# Shaping a minibinder against a bacterial mRNA interferase

The target, a bacterial mRNA interferase: MVRGDIYDARLSPVEGSEQAGTRPVVIVSRDAINHNSPVIVVIPLTDAANVRRVYPNNVPIPSGEGGLTLDSVALAGQVRAIAVTRLVRRRGALPPATMSAIDRALRITLDL

The starting minibinder, 91 residues long: GDDDDDEEEEEEEKEMIRLFYQHMKYFKKYRKRFIRLIKRVKKIKNKKVRRRMWRALELILVYAMLFGGDSGDDKVEKMFDEFEEKLRKVE

In silico complex, binder last:
């Protein structure tokens, strides 16, 4: 598991749906953390069709990248720390250009 | 309802605190400061304020995990200082 990987992850229980399940996330913590800590940092992805307004910290990710089957958007404003045990399955890895866009979105989110 | 929401929020709080302590076992920079601030945030009585302060504290951890050890350490110290100032106003 390395920075730029897409995983399915079990994020916070959805109210009223205990089986609402996995959502794709991109790993954004440094690999030194990824290999040593039980806690990592991720950005959740959503289906591009669910995005009503596009914000400067949103990152479009075309289907096919990272093993994604739908056009997706990384929601950098929802960056969070999670336990590694919430990761379910690796889908693939994002290309460098997409990770550069994610880096820019993180700097916007964290006011850099 | 409201009772279910309160229990879910308490479980989310417990999980977040567990994540802080689990990470601090492996990444000891700022460990003492995080532990002290965790204890202070836990004592905030207003639920909405406490939840907002947990997110703010989480973002400091996230920043340190993304940019710590590089040129970001001055920013981390500033984030802690600003967080503690806000904490004094609400605790």

All structures and outcomes here are model predictions, and experiments might show something different.

## The site

The binder meets the target mainly through helices 1 and 3. Helix 1 lies against target residues Asn36 to Val39, Ile82 and Ala83. Helix 3 covers a hydrophobic surface that includes target Val28, Ile33, Val41, Leu106 and Leu110, and reaches the exposed backbone between target Gly77 and Ala81.

Each round makes a pair of binder replacements in the current lead, the best design so far, so reasons assigned to either replacement are inferences.

## Round 1: Arg55→Leu and Lys75→Tyr

Binder Arg55, in helix 3, hydrogen-bonds to the backbone of target Gly77 and Val79. Binder Lys75, in helix 4, rests against target Leu112. After these replacements, the binder likely binds far more loosely.

Tyr75 keeps the contact with target Leu112, but Leu55 finds no lasting partner. A leucine side chain cannot donate hydrogen bonds, which probably contributes to the loss.

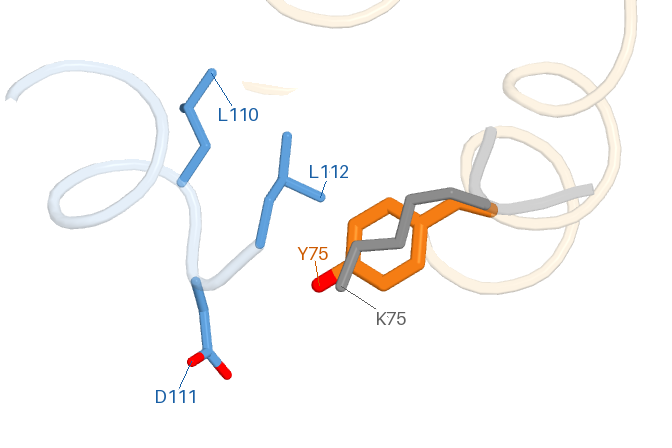
Lys75→Tyr near target Leu110 and Leu112, with the old side chain gray, the new one orange and target residues blue. Throughout, dashed lines are the polar contacts of just the one model drawn; the discussion ignores those that don't recur across predictions.

## Round 2: Glu8→Ala and Gly68→Val

Both binder positions lie in loops. Glu8 grazes target Pro13 and Val14, while the Gly68 backbone hydrogen-bonds to target Arg30. Benchmarked against the current lead, the variant ranks about equally for predicted binding.

Ala8 makes no persistent contact, and Val68 keeps the backbone bond, so little seems to be at stake. The starting design remains the lead.

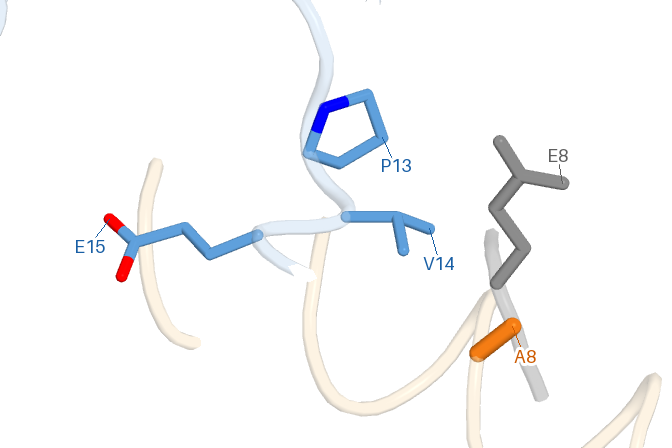
Glu8→Ala beside target Pro13, Val14 and Glu15.

## Round 3: His23→Leu and Gly69→Tyr

Binder His23, in helix 1, hydrogen-bonds to target Ser37 and touches target Val39. Gly69, in a binder loop, has no regular partner. Versus the current lead, this variant is probably the weaker binder.

Leu23 retains only the contact with target Val39. Tyr69 reaches target Ile33, but binder Gly68 releases target Arg30. The added packing apparently fails to repay the lost hydrogen bonds.

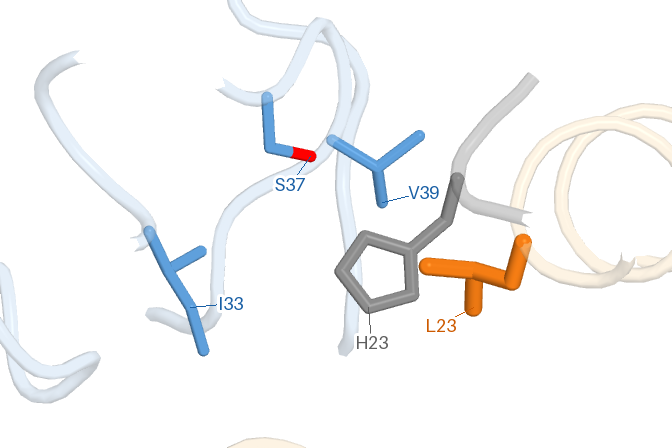
His23→Leu near target Ile33, Ser37 and Val39.

## Round 4: Leu19→Ser and Arg55→Ile

Binder Leu19, in helix 1, nestles against target Val39, Ile82 and Ala83, while binder Arg55 holds the target backbone. The predicted effect of these replacements is to weaken binding greatly.

The variant cannot be placed reliably on the target. Removing a hydrophobic anchor from one helix and a polar anchor from the other may leave too little to orient it.

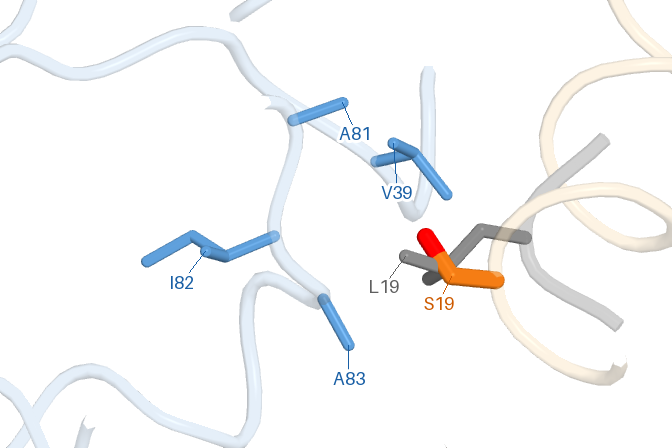
Leu19→Ser with target Val39, Ile82 and Ala83.

## Round 5: Met65→Arg and Phe67→Leu

In binder helix 3, Met65 lies against target Ile33, Val39, Ile40 and Val41, and its backbone bonds to target Arg30. Binder Phe67 touches target Leu112. The computed verdict is a severely impaired binder.

No dependable arrangement of the complex emerges. Putting a charge against a hydrophobic patch is a plausible cause, though the lost aromatic ring may also matter.

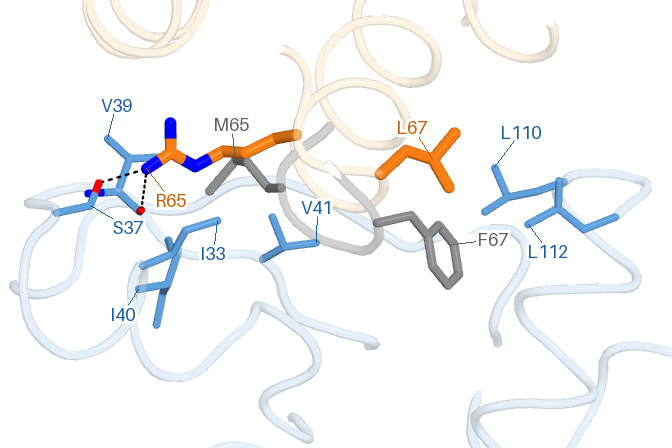
Met65→Arg and Phe67→Leu with target Ile33, Val39, Val41 and Leu112.

## Round 6: Glu58→Arg and Met65→Gln

Binder Glu58, in helix 3, leans on target Arg80 and hydrogen-bonds to the backbone of target Ala81. Binder Met65 covers the patch around target Val41. After these replacements, binding is likely much looser.

Again the binder's position is uncertain. Arg58 could repel target Arg80, and glutamine, although close to methionine in size, brings a polar amide to a nonpolar surface.

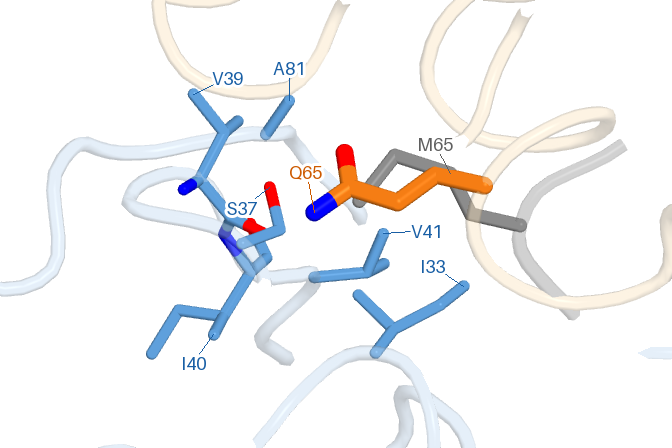
Met65→Gln, laid onto the earlier design's pose, near target Ile33, Val39 and Val41.

## Round 7: Glu9→Leu and Met65→Ile

Binder Glu9 sits in a loop without lasting target contact, while binder Met65 spans target Ile33 and Val39 to Val41. Benchmarked against the current lead, the variant ranks higher for predicted binding, and both replacements are carried forward.

Leu9 stays unengaged. Ile65 touches target Ile33 and Val41 and gives up the backbone bond to target Arg30. Binder Leu19, Leu61 and Val62 now meet target Ala81, although other contacts lapse, including the bond from binder His23 to target Ser37. A compact hydrophobe at position 65 may let the helices settle more favorably.

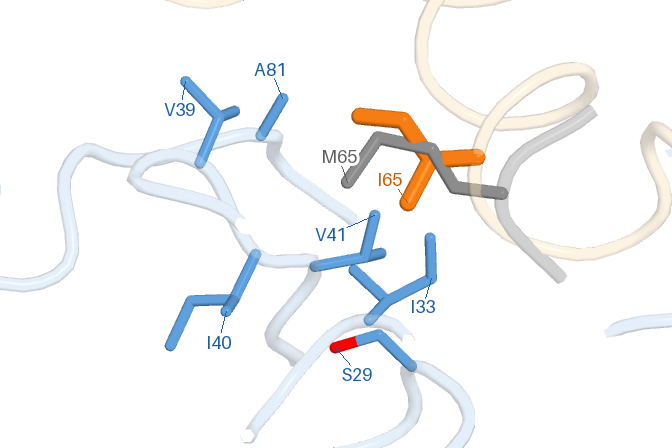
Met65→Ile among target Ile33, Val39, Val41 and Ala81.

## Round 8: Glu15→Gln and Arg55→Gln

In the new lead, binder Glu15 of helix 1 forms a salt bridge with target Arg86, and binder Arg55 still bonds to target Gly77 and Val79. Versus this lead, the variant is probably the weaker binder.

Gln15 hydrogen-bonds to target Ser12 and Arg86, whereas Gln55 loses its hold. Glutamine is polar, but it apparently lacks the charge or reach these positions favor.

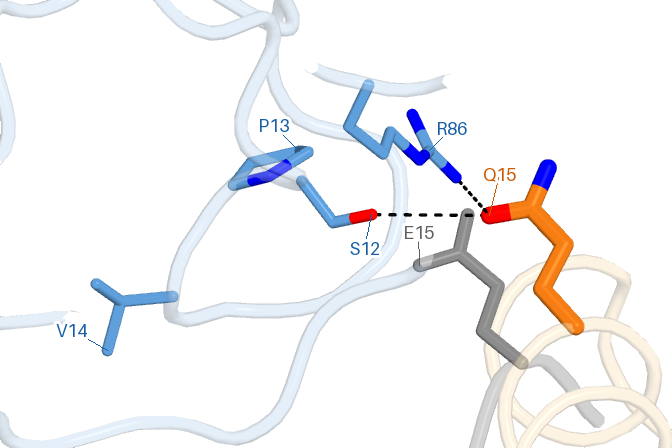
Binder Glu15→Gln beside target Ser12 and Arg86.

## Round 9: Glu11→Gln and Glu15→Ile

In binder helix 1, Glu11 has no settled partner, and Glu15 pairs with target Arg86. The modelled effect of replacing both is to weaken binding sharply.

Gln11 remains free, and Ile15 touches target Val14 instead. Binder Leu19 and Leu61 leave target Ala81, and binder Tyr26 leaves target Pro38, suggesting that the salt bridge helps seat the wider interface.

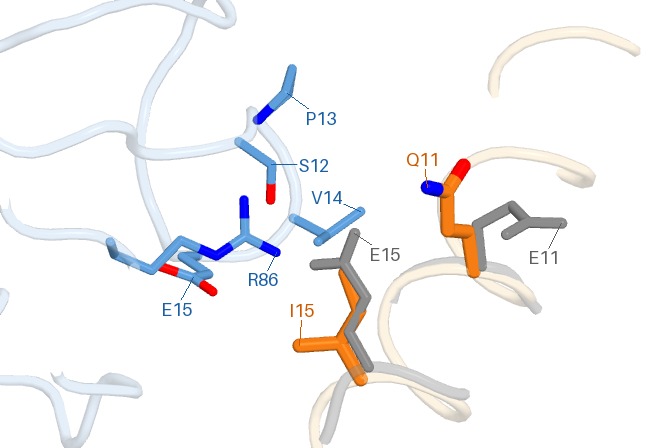
Binder Glu15→Ile and Glu11→Gln near target Ser12, Val14 and Arg86.

## Round 10: Glu11→Gly and Glu12→Lys

Binder Glu11 makes no sustained contact, and its helix neighbor Glu12 only brushes target Val14. The predicted verdict is a greatly impaired binder.

Lys12 skims target Pro13, so direct contacts explain little. Binder Arg18, however, now lies near the like charge of target Arg86. Making this acidic stretch more positive may be unfavorable, and glycine may also loosen the helix.

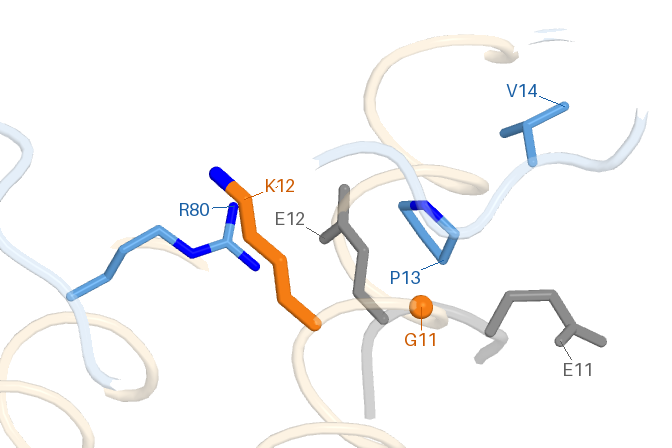
Binder Glu12→Lys and Glu11→Gly with target Pro13, Val14 and Arg80.

## Round 11: Tyr26→Leu and Arg55→Leu

Binder Tyr26, in helix 1, lies across target Asn36, Ser37 and Pro38, and binder Arg55 bonds to the target backbone. After these replacements, the binder likely binds much more loosely.

Leu26 keeps only target Ser37, and Leu55 merely grazes target Val14. Binder Phe27 gains target Ile33, but this apparently cannot offset the loss of a broad ring and the arginine's hydrogen bonds.

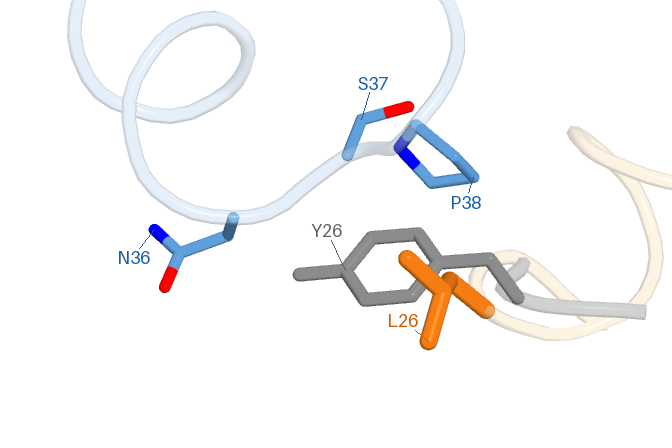
Tyr26→Leu beside target Asn36, Ser37 and Pro38.

## Round 12: Glu11→Phe and Leu19→Ser

Binder Glu11 is unengaged, while binder Leu19 sits among target Val39, Ala81, Ile82 and Ala83. Benchmarked against the current lead, the variant ranks lower for computed binding.

Neither new residue holds a contact, and binder Tyr26 slips off target Asn36 and Ser37. Serine is probably too small and polar for this hydrophobic site, consistent with round 4.

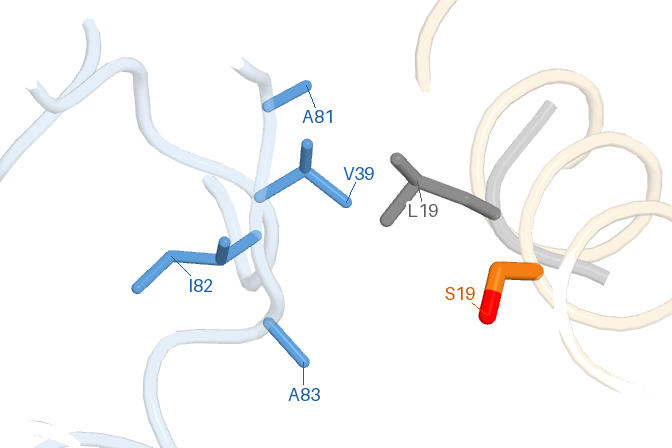
Leu19→Ser with target Val39, Ala81, Ile82 and Ala83.

## Round 13: Glu58→Gln and Leu66→Tyr

In the lead's helix 3, Glu58 only brushes target Arg80 and Ala81, and Leu66 fits against target Val28 and Val41. Versus the current lead, the variant is probably the weaker binder.

Gln58 remains marginal, while Tyr66 shifts to target Leu106 and Leu110. Binder Tyr63 gains a bond to the target backbone, but binder Arg55 loses its own. The larger ring may displace the helix.

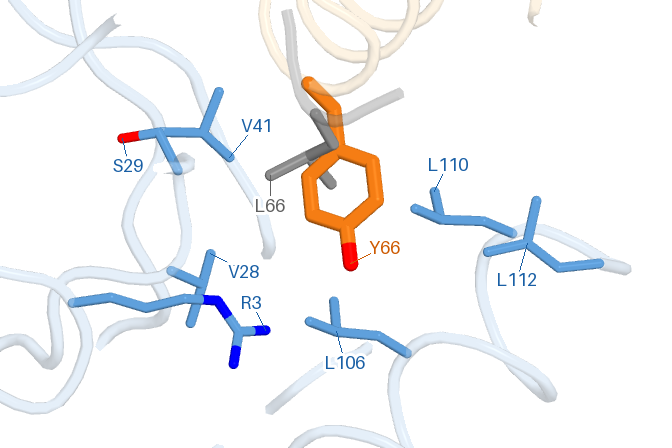
Leu66→Tyr among target Val28, Val41, Leu106 and Leu110.

## Round 14: Tyr26→Asn and Leu66→Phe

Binder Tyr26 covers target Asn36 to Pro38, and binder Leu66 meets target Val28 and Val41. The expected effect of these replacements is to weaken binding severely.

The complex has no trustworthy geometry from which to read contacts. Rounds 11 and 13 suggest that too little surface at position 26 and too much bulk at position 66 could both contribute.

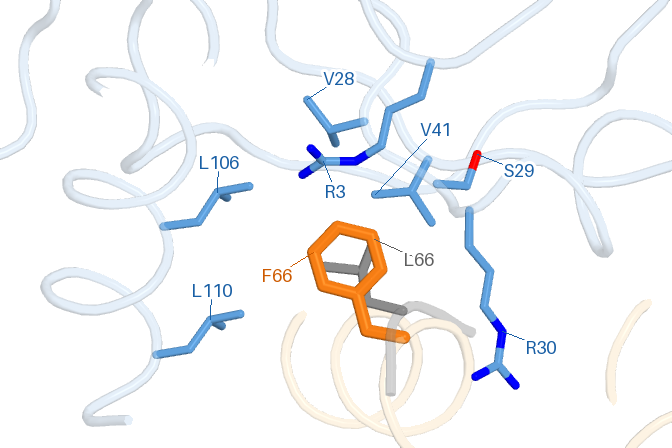
Leu66→Phe with target Val28, Val41, Leu106 and Leu110.

## Round 15: Glu15→Tyr and His23→Leu

Binder Glu15 pairs with target Arg86, and binder His23 rests on target Val39. The modelled verdict is a heavily impaired binder.

Leu23 preserves its contact. Tyr15 lies against target Arg86 and bonds to the backbone of target Ala83, while binder Leu61 and Val62 leave target Ala81. As with glutamine and isoleucine, new contacts at position 15 seem a poor substitute for negative charge.

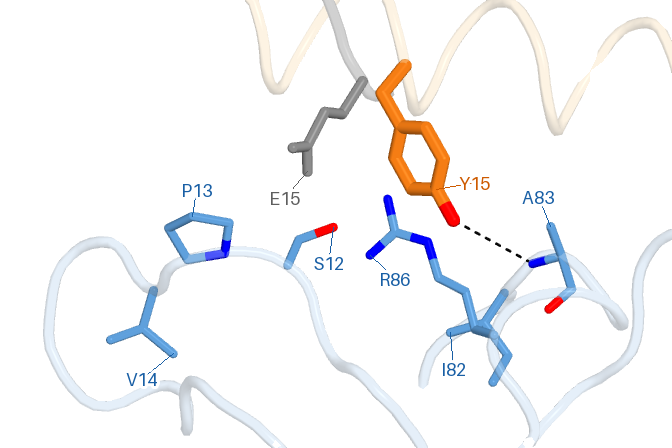
Binder Glu15→Tyr near target Ala83 and Arg86.

## Round 16: Glu11→Ala and Val62→Ile

Binder Glu11 has no stable contact, and binder Val62, in helix 3, touches target Val79, Arg80 and Ala81. After these replacements, the binder likely binds about as before, and the lead is unchanged.

Ala11 stays free. Ile62 adds target Val41, but binder Leu19 and Leu61 lose target Ala81, so gains and losses may cancel.

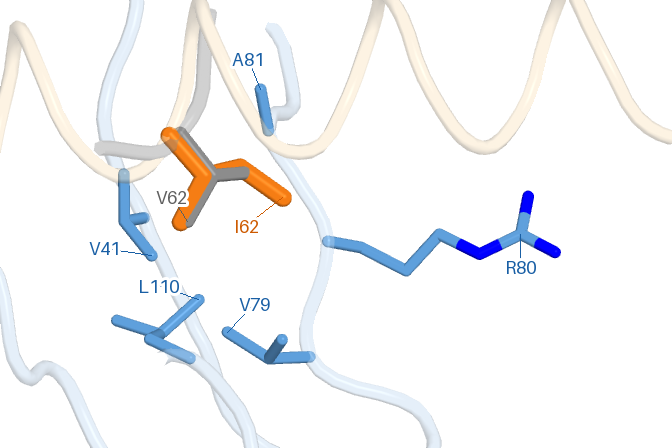
Val62→Ile among target Val41, Val79, Arg80 and Ala81.

## Round 17: Leu19→Ile and Ser71→Arg

Binder Leu19 contacts target Val39 and Ala81 to Ala83, while Ser71, in a binder loop, has no consistent partner. Benchmarked against the current lead, the variant ranks higher for predicted binding, and both replacements are kept.

Ile19 has the same neighbors, and Arg71 makes no lasting contact. Binder Leu66 and Phe67 gain target Leu106 and Leu110 respectively, while binder Val62 leaves target Arg80 and Ala81. A subtle reseating may help, but the contacts do not show which replacement is responsible.

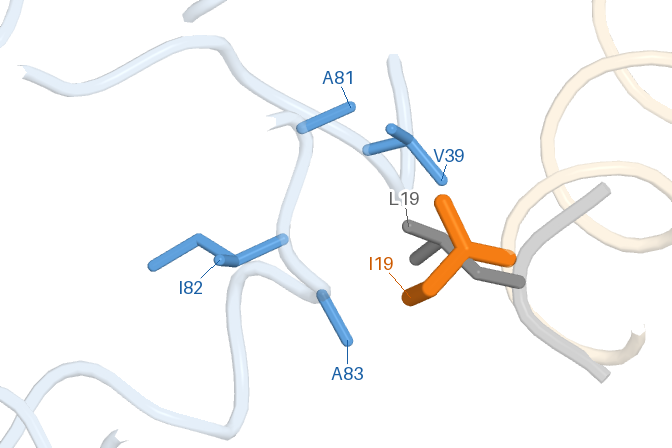
Leu19→Ile beside target Val39, Ala81, Ile82 and Ala83.

## The resulting design

The best design overall carries Glu9→Leu, Leu19→Ile, Met65→Ile and Ser71→Arg. It is predicted to bind better than the start, with a confidently modelled interface.

Its sequence: GDDDDDEELEEEEKEMIRIFYQHMKYFKKYRKRFIRLIKRVKKIKNKKVRRRMWRALELILVYAILFGGDRGDDKVEKMFDEFEEKLRKVE

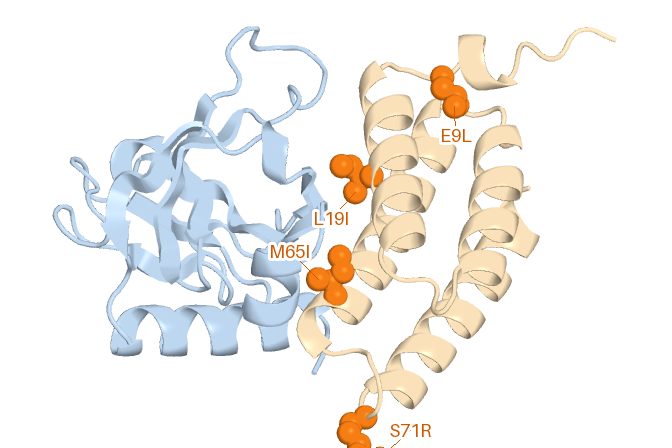
The final complex, with the target pale blue, the binder pale orange and side chains that differ from the start as orange spheres.

## What this target wants from a binder

The predictions favor a core of medium-sized aliphatic side chains. Binder Ile19 sits against target Val39 and Ala81 to Ala83, while binder Val62, Ile65 and Leu66 surround target Val41. Isoleucine also appears tolerated at position 62. Aromatic rings flank this core, with binder Tyr26 over target Asn36 to Pro38, and binder Tyr63 and Phe67 against target Leu110.

They also favor matched polar anchors. Binder Glu15 pairs with target Arg86, and binder Arg55 reaches the backbone of target Gly77 and Val79. In the final model, binder Glu58 forms a salt bridge with target Arg80 as well.

Because replacements came in pairs, each caution is an inference. On the binder, the predictions argue against polar side chains at positions 19 and 65, aromatic bulk at 66, smaller residues at 26, leucine at 23, and giving up the charged residues at 15, 55 or 58. They also disfavor glycine combined with lysine at the acidic start of helix 1. The favored designs keep their polar anchors and vary the shape of the core side chains while leaving them hydrophobic.